Redesigning a minibinder for a GYD domain-containing protein

The target was an archaeal GYD domain-containing protein.

Target sequence: MKCETQTQNVGIYGIYGTHTTEACPLFNEENRKLLLEVASTFENDASKKGIKVISMYHSGLEHTFEWIVEAPGAHAIQDLMVQTKVAKFNSTKIVPLRTTQDVVEYCQSIE

Starting binder: GKEYKFSDDLYITAYSDTIALIVDKNDEVLIIANAKQPVSGTVEGYKYKVYQDDNGRYVLEIDGKKIYLNQ

This is the structural model for those sequences.
Amino acid sequence: MKCETQTQNVGIYGIYGTHTTEACPLFNEENRKLLLEVASTFENDASKKGIKVISMYHSGLEHTFEWIVEAPGAHAIQDLMVQTKVAKFNSTKIVPLRTTQDVVEYCQSIE
Amino acid sequence: GKEYKFSDDLYITAYSDTIALIVDKNDEVLIIANAKQPVSGTVEGYKYKVYQDDNGRYVLEIDGKKIYLNQ
């Protein structure tokens, strides 16, 4: 199961955030500045915690975001979200993910 | 922050004045709940919401039980 590289084993996680209209960077100057700082530094800050950013998407209509990462665990993600201050203007859910191909392979092993 | 055992399946950390962490029994963080960004949902089968109440207090509520983040 696990070996000496457990801290190097990474999983795929979805990071799903939401904020109020009043907190949205489009309408909130303080949070706009925070978002611009995040955009410039986030991948670097993430890499220091063993987190690789796969994709980052935002929905202005819903005031939500979806970030997909590889990470050693949810605690590293929590630390990143707090230290980068994304958690200051968002509520966030951290969801472990598998690729559809991984699910397919698992299903094939049953049969 | 202060850690609360909500149930055998869930722990809550009052991380700051506005932020609670909802953590599973394996110490994995599931939710970073910010009371200034109100949200409701379901986590491990429990209904939760995070909000600021009428007295200005920041609250995490799980199945009707209230945890005040800044007393």
């Amino acid at each position: 199961m696990k070996c000496e590289t457990q801290t190097q084993n990474v999983g795929i996680y979805g990071i799903y955030g939401t904020h109020t209209t009043e907190a949205c960077p489009l309408f909130n100057e303080e949070n706009r500045k925070l978002l611009l700082e995040v955009a410039s530094t986030f991948e670097n800050d993430a890499s220091k915690k063993g987190i690789k950013v796969i994709s980052m998407y935002h929905s202005g209509l819903e005031h939500t975001f979806e970030w997909i990462v590889e990470a050693p665990g949810a605690h590293a993600i929590q630390d990143l979200m707090v230290q980068t201050k994304v958690a200051k203007f968002n509520s966030t859910k951290i969801v472990p993910l598998r690729t559809t191909q991984d699910v397919v392979e698992y299903c094939q092993s049953i049969e | 922050g202060k850690e609360y055992k909500f149930s055998d399946d869930l722990y809550i950390t009052a991380y700051s004045d506005t932020i609670a962490l909802i953590v599973d029994k394996n110490d994995e963080v599931l939710i970073i709940a910010n009371a200034k960004q109100p949200v409701s949902g379901t986590v491990e089968g429990y209904k939760y919401k995070v909000y600021q109440d009428d007295n200005g207090r920041y609250v995490l509520e799980i199945d009707g039980k209230k945890i005040y983040l800044n007393q």

All structures and binding changes described here were predicted by computation, and none was measured.

With I31Q/N34H/K36R, the binder's predicted affinity fell sharply. In the binder's fourth strand, I31 had rested against target K93, and N34 had hydrogen-bonded to target S91 and the backbone of target A87 and K88. Binder K36, in the next loop, had only grazed target T20. The variant could not be placed reliably, perhaps because histidine could not reproduce the bonds of the compact asparagine. The starting design remained the baseline.

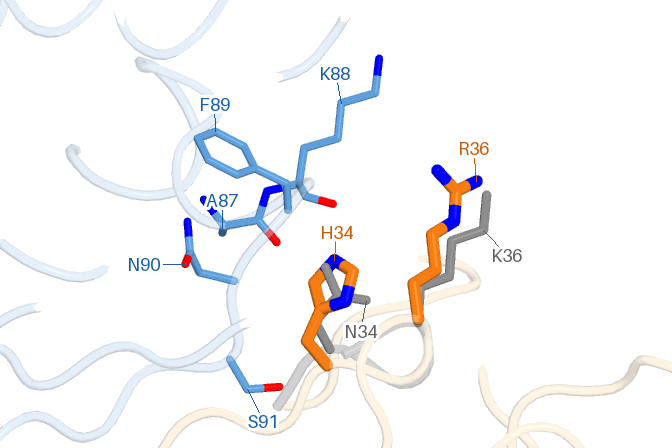
N34H and K36R overlaid on the earlier pose, with old side chains in gray, new ones in orange and target A87, K88 and S91 in blue. In every panel, a dashed line is a polar contact in that particular model; the text counts only contacts that most of the models share.

The prediction for A33F/N34F was greatly impaired binding. Binder A33 had just brushed target S91, and with two phenylalanines here no dependable complex emerged. Phenylalanine cannot make asparagine's side-chain hydrogen bonds, which again suggested a need for N34, though crowding at position 33 could also have contributed.

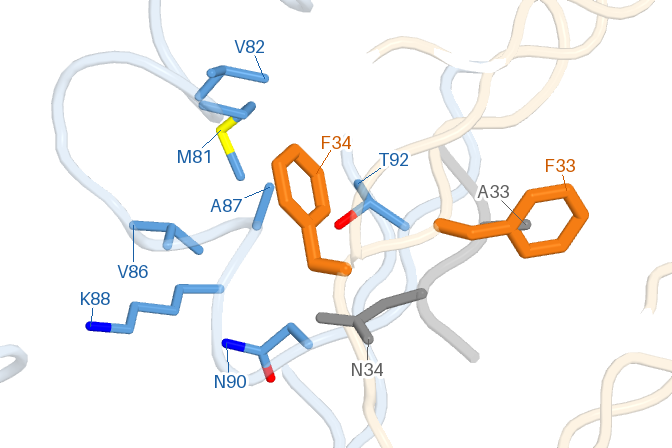
A33F and N34F overlaid on the earlier pose, near target M81, A87, K88 and N90.

E28D/L30F was expected to improve binding greatly. Both changes lay in the binder's fourth strand. The shorter D28 kept a hydrogen bond to the backbone of target A74 and added one to target Y13, lying against both residues. F30 preserved the backbone pairing with target I94 and settled against target A74, H75, Q78 and I94, largely taking over from binder V29. A closer polar fit, a broad ring or both may have helped. This variant became the baseline.

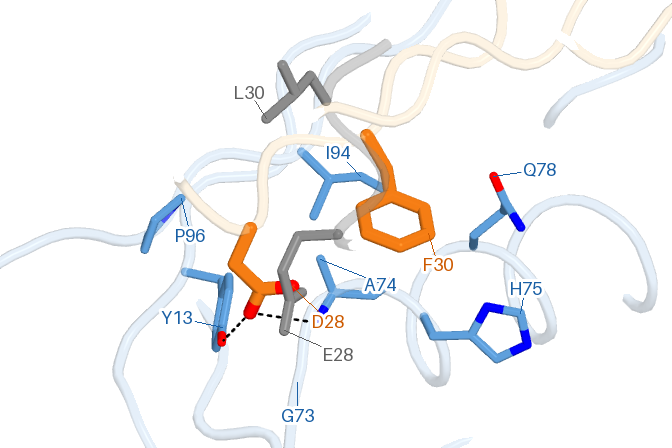
E28D and L30F beside target Y13, A74, H75, Q78 and I94.

For V23L/A33R/Q37T/T42M, modelled binding deteriorated badly versus the baseline, leaving no trustworthy pose. Binder V23, A33 and T42 had been marginal contacts, but loop residue Q37 had nestled against target H19, F89 and N90 and hydrogen-bonded to target T20. Threonine was plausibly too short to do the same, although four simultaneous changes obscured the cause.

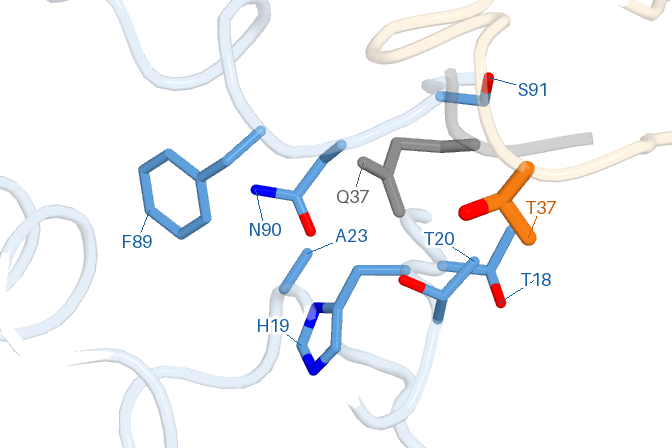
Q37T overlaid on the earlier pose, among target H19, T20, F89 and N90.

With F30N/I32V, predicted affinity dropped steeply, and the binder's position became uncertain. The pair removed the ring at position 30 and shortened binder I32, which had touched target Q78, M81 and T92. Shrinking both side chains may have left this particular design with too little packing, but neither change was tested alone.

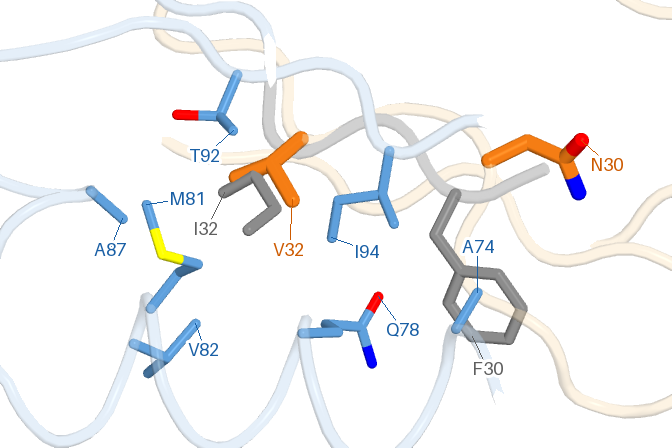
F30N and I32V overlaid on the earlier pose, facing target Q78, M81, T92 and I94.

The computed result for L21F/F30N/V39I was essentially unaltered binding. In the binder's third strand, F21 reached target V82 as well as Q78, and in the fifth, I39 added target T18 and K93 to its contact with S91. Binder N30 gave up target A74 and H75 but hydrogen-bonded to target Q78, while binder D28 lost its bonds to target Y13 and A74. Gains and losses apparently cancelled, and the baseline stayed.

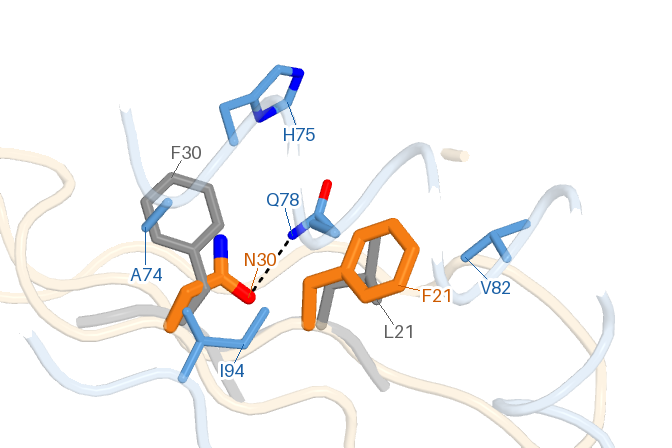
L21F and F30N near target H75, Q78, V82 and I94.

D27M/Q37S was expected to weaken binding. Binder loop position 27 only skimmed target P96 before and after. S37 found a hydrogen bond to the backbone of target T18 but lost glutamine's contacts with target H19, T20 and F89, and binder D28 let go of target A74. Serine seemed too small to span the site.

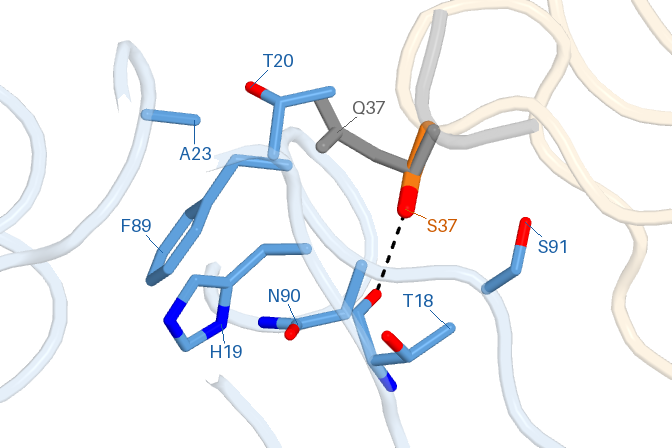
Q37S among target T18, H19, T20, N90 and S91.

For L21F/V23W/F30N, predicted binding improved over the baseline. Again binder F21 reached target V82 and N30 bonded to target Q78, a natural pairing of two amides. Binder D27 gained contacts with target G73 and A74, while D28 lost target Y13. In the third strand, V23 had grazed target Q78, and W23 made no consistent contact, so its own contacts did not explain why this variant outdid L21F/F30N/V39I. All three changes were carried forward.

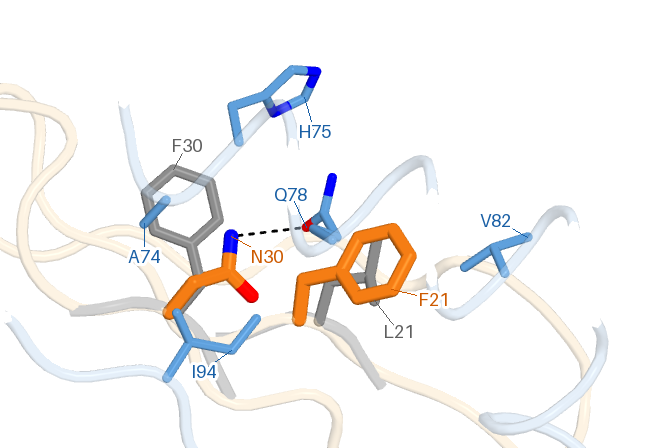
L21F and F30N alongside target A74, Q78, V82 and I94.

With Y48A/V50E, computed affinity fell a long way, and no reliable complex formed. These residues in the binder's sixth strand had only lightly touched target K93 and S91, too little to explain the loss. Removing a ring and introducing a charge may instead have disturbed the binder's own sheet.

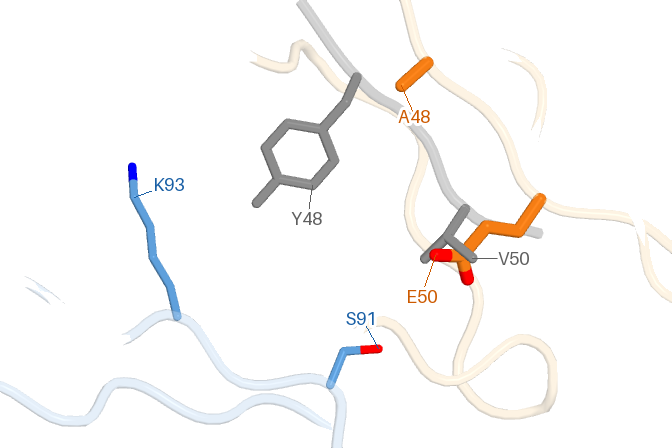
Y48A and V50E near target S91 and K93.

The prediction for D27P/Q37H was impaired binding. Binder H37 kept much of glutamine's network, trading the bond to the side chain of target T20 for one to the backbone of target F89. P27 lost aspartate's contacts with target G73, A74 and H75. Proline has neither a backbone NH nor a polar side chain, which may have mattered, but either change could have been responsible.

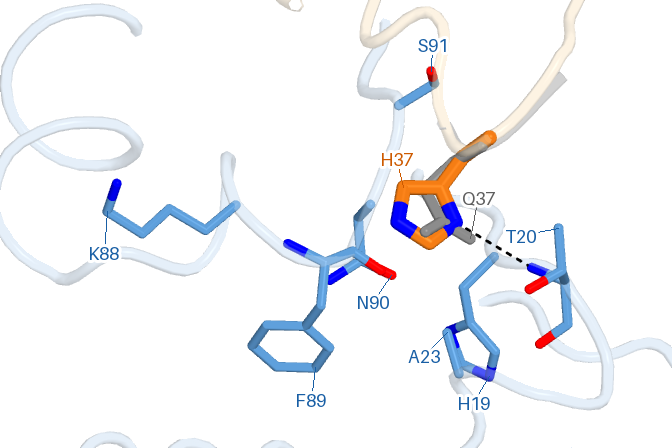
Q37H beside target H19, T20, F89 and N90.

N30Y/Q37D/G41Q was expected to weaken binding severely, and its placement was unresolved. Tyrosine replaced the binder amide that had bonded to target Q78, and aspartate put a shorter, charged group where Q37 had reached target T20. Binder G41, in the fifth strand, had made no lasting contact. The result fitted a preference for Q37 without isolating it.

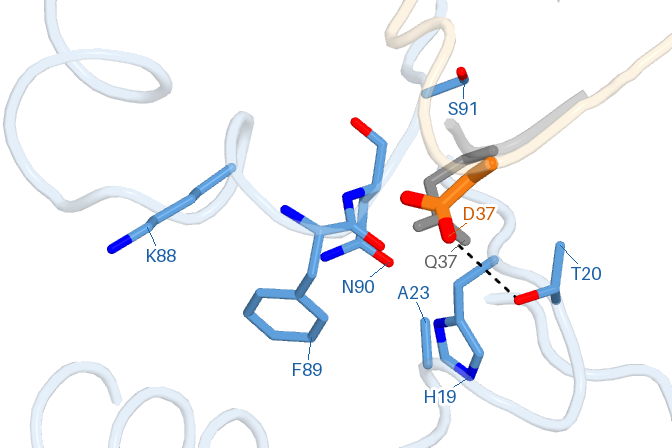
Q37D near target H19, T20, F89 and S91.

For I19E/I31H, modelled binding deteriorated greatly. Binder H31 still lay against target K93, and E19, in the third strand, only grazed target A87 and K88. Small rearrangements elsewhere did little to explain the drop. One possibility was that polar replacements supported the binder's sheet less well than isoleucine, which favors strands.

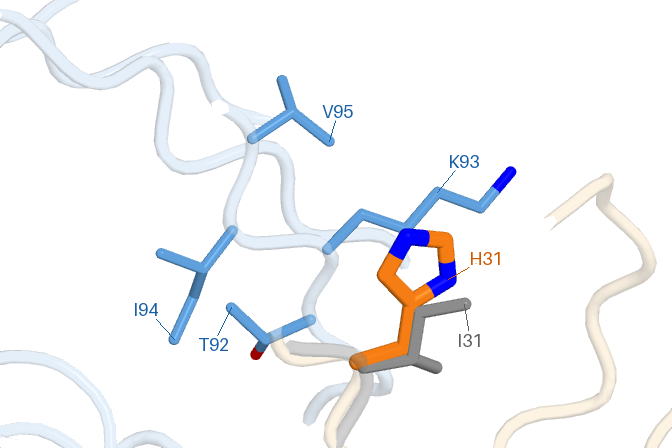
I31H beside target T92, K93 and I94.

With I19Y/D28V/N30H/T42E, predicted affinity plunged. The binder's fourth strand slipped by one residue, so that V29 and I31 paired with target I94 and T92 in place of binder positions 30 and 32. H30 now met target K93 rather than Q78, V28 moved from target P96 to K93 and V95, and E42 lost its backbone bond to target K93. New packing of binder Y19 against target A87 and K88 apparently could not compensate.

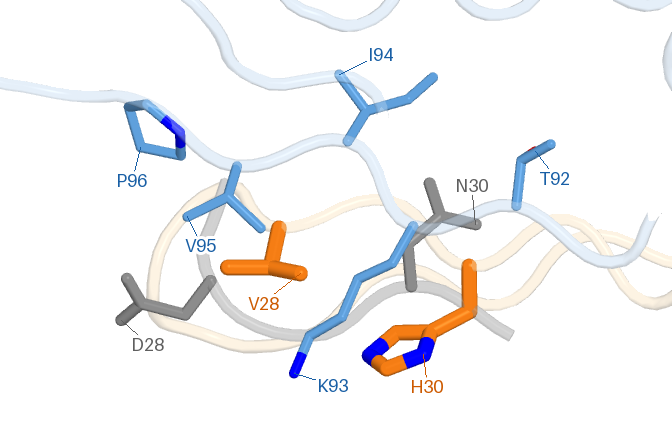
D28V and N30H near target K93, I94 and V95, with the old binder overlaid on the new pose.

The computed result for F21L/A33S was much poorer binding, with no convincing pose. Restoring leucine removed the binder ring that had covered target Q78 and V82, while serine added a hydroxyl near target S91. Leucine had served in earlier designs, so either the ring mattered more once F30 was gone or serine was poorly tolerated.

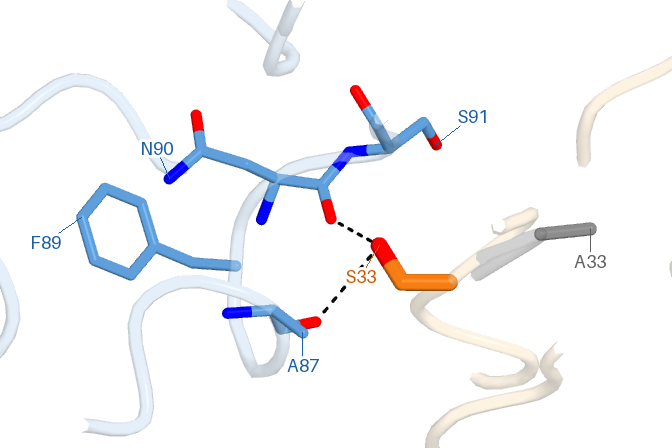
A33S near target A87, F89, N90 and S91.

N30Q/I32E was expected to weaken binding drastically, and the binder could not be positioned with confidence. Glutamine lengthened the amide facing target Q78, and glutamate brought a charge to where binder I32 had met target M81. Burying that charge would probably be costly.

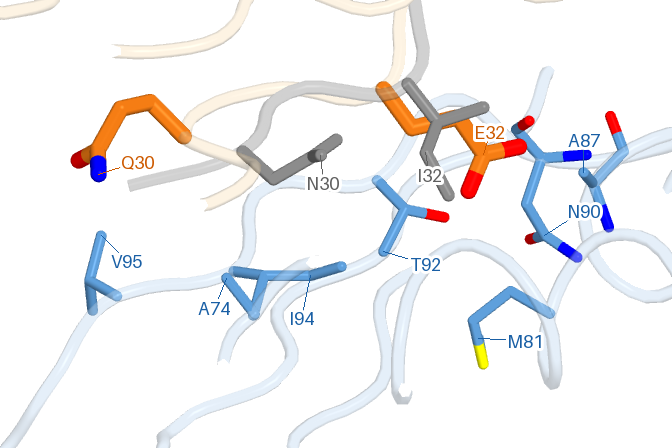
N30Q and I32E overlaid on the earlier pose, by target M81, T92 and I94.

For D28Y/P38L, predicted binding deteriorated sharply. The binder shifted, with Y28 lying on target I94 and V95 instead of P96, and F21 leaving target Q78 and V82. Binder loop residue P38 had brushed target T20, whereas L38 had no stable partner. The bulky tyrosine or a loop loosened by losing proline may have caused the shift.

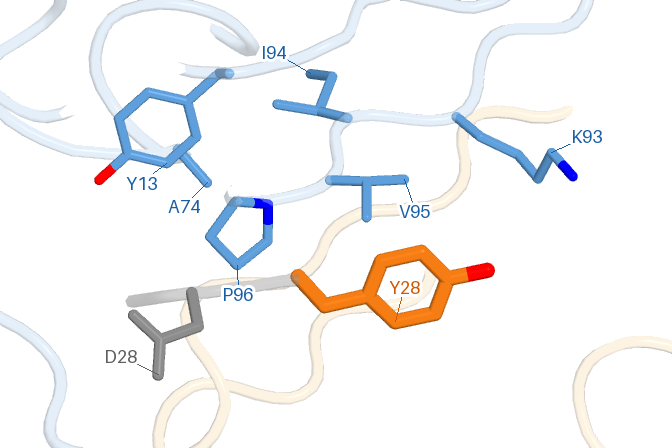
D28Y among target Y13, I94, V95 and P96.

With G1Q/V29T/I32V/V39I, predicted affinity rose. The larger binder I39 added target K93 to its contacts, while V32 kept target Q78 and the backbone pairing with target T92 but no longer reached target M81. Binder Q1 had no steady contact, and T29 remained peripheral. Binder D28 regained its bonds to target Y13 and A74 as D27 lost its own to target A74. No single change could be credited, and all four were kept.

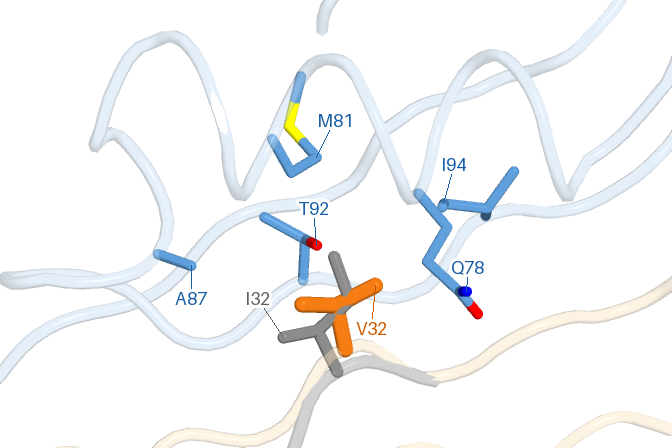
I32V facing target Q78, M81, T92 and I94.

That variant was the best overall, with a confidently modelled interface and far better predicted binding than the start. It carried G1Q/L21F/V23W/E28D/V29T/L30N/I32V/V39I.

Final binder: QKEYKFSDDLYITAYSDTIAFIWDKNDDTNIVANAKQPISGTVEGYKYKVYQDDNGRYVLEIDGKKIYLNQ

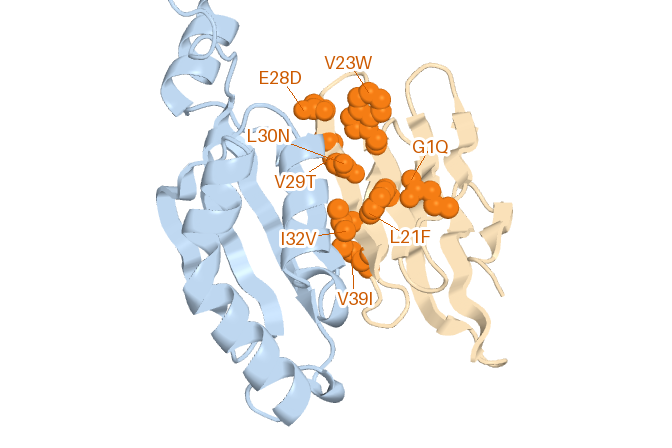
The final complex, with the target in pale blue, the binder in pale orange and side chains that differ from the start as orange spheres.

The predictions favored a binder strand paired in register with the target's, with binder positions 30 and 32 bonded to the backbone of target I94 and T92. Polar side chains anchored both ends: a short acid at 28 for target Y13 and A74, asparagine at 34 for the backbone of target A87 and K88, and the longer glutamine at 37 for target T20. Hydrophobic binder residues flanked the strand, with F21 on target Q78 and V82, W23 on target H75 in the final complex, and I19, I31 and I39 covering target A87, K93 and T18.

Binder position 30 accepted phenylalanine for packing or asparagine for bonding to target Q78, and position 32 accepted isoleucine or valine, but context mattered. N30 with V32 fared very badly in one design yet belonged to the best, possibly because additions such as F21 supplied packing nearby. The predictions disfavored variants that replaced binder N34 or Q37, put glutamate at hydrophobic strand positions 19, 32 or 50, or exchanged the acid at 28 for valine or tyrosine, although each of these changes was tried only alongside others.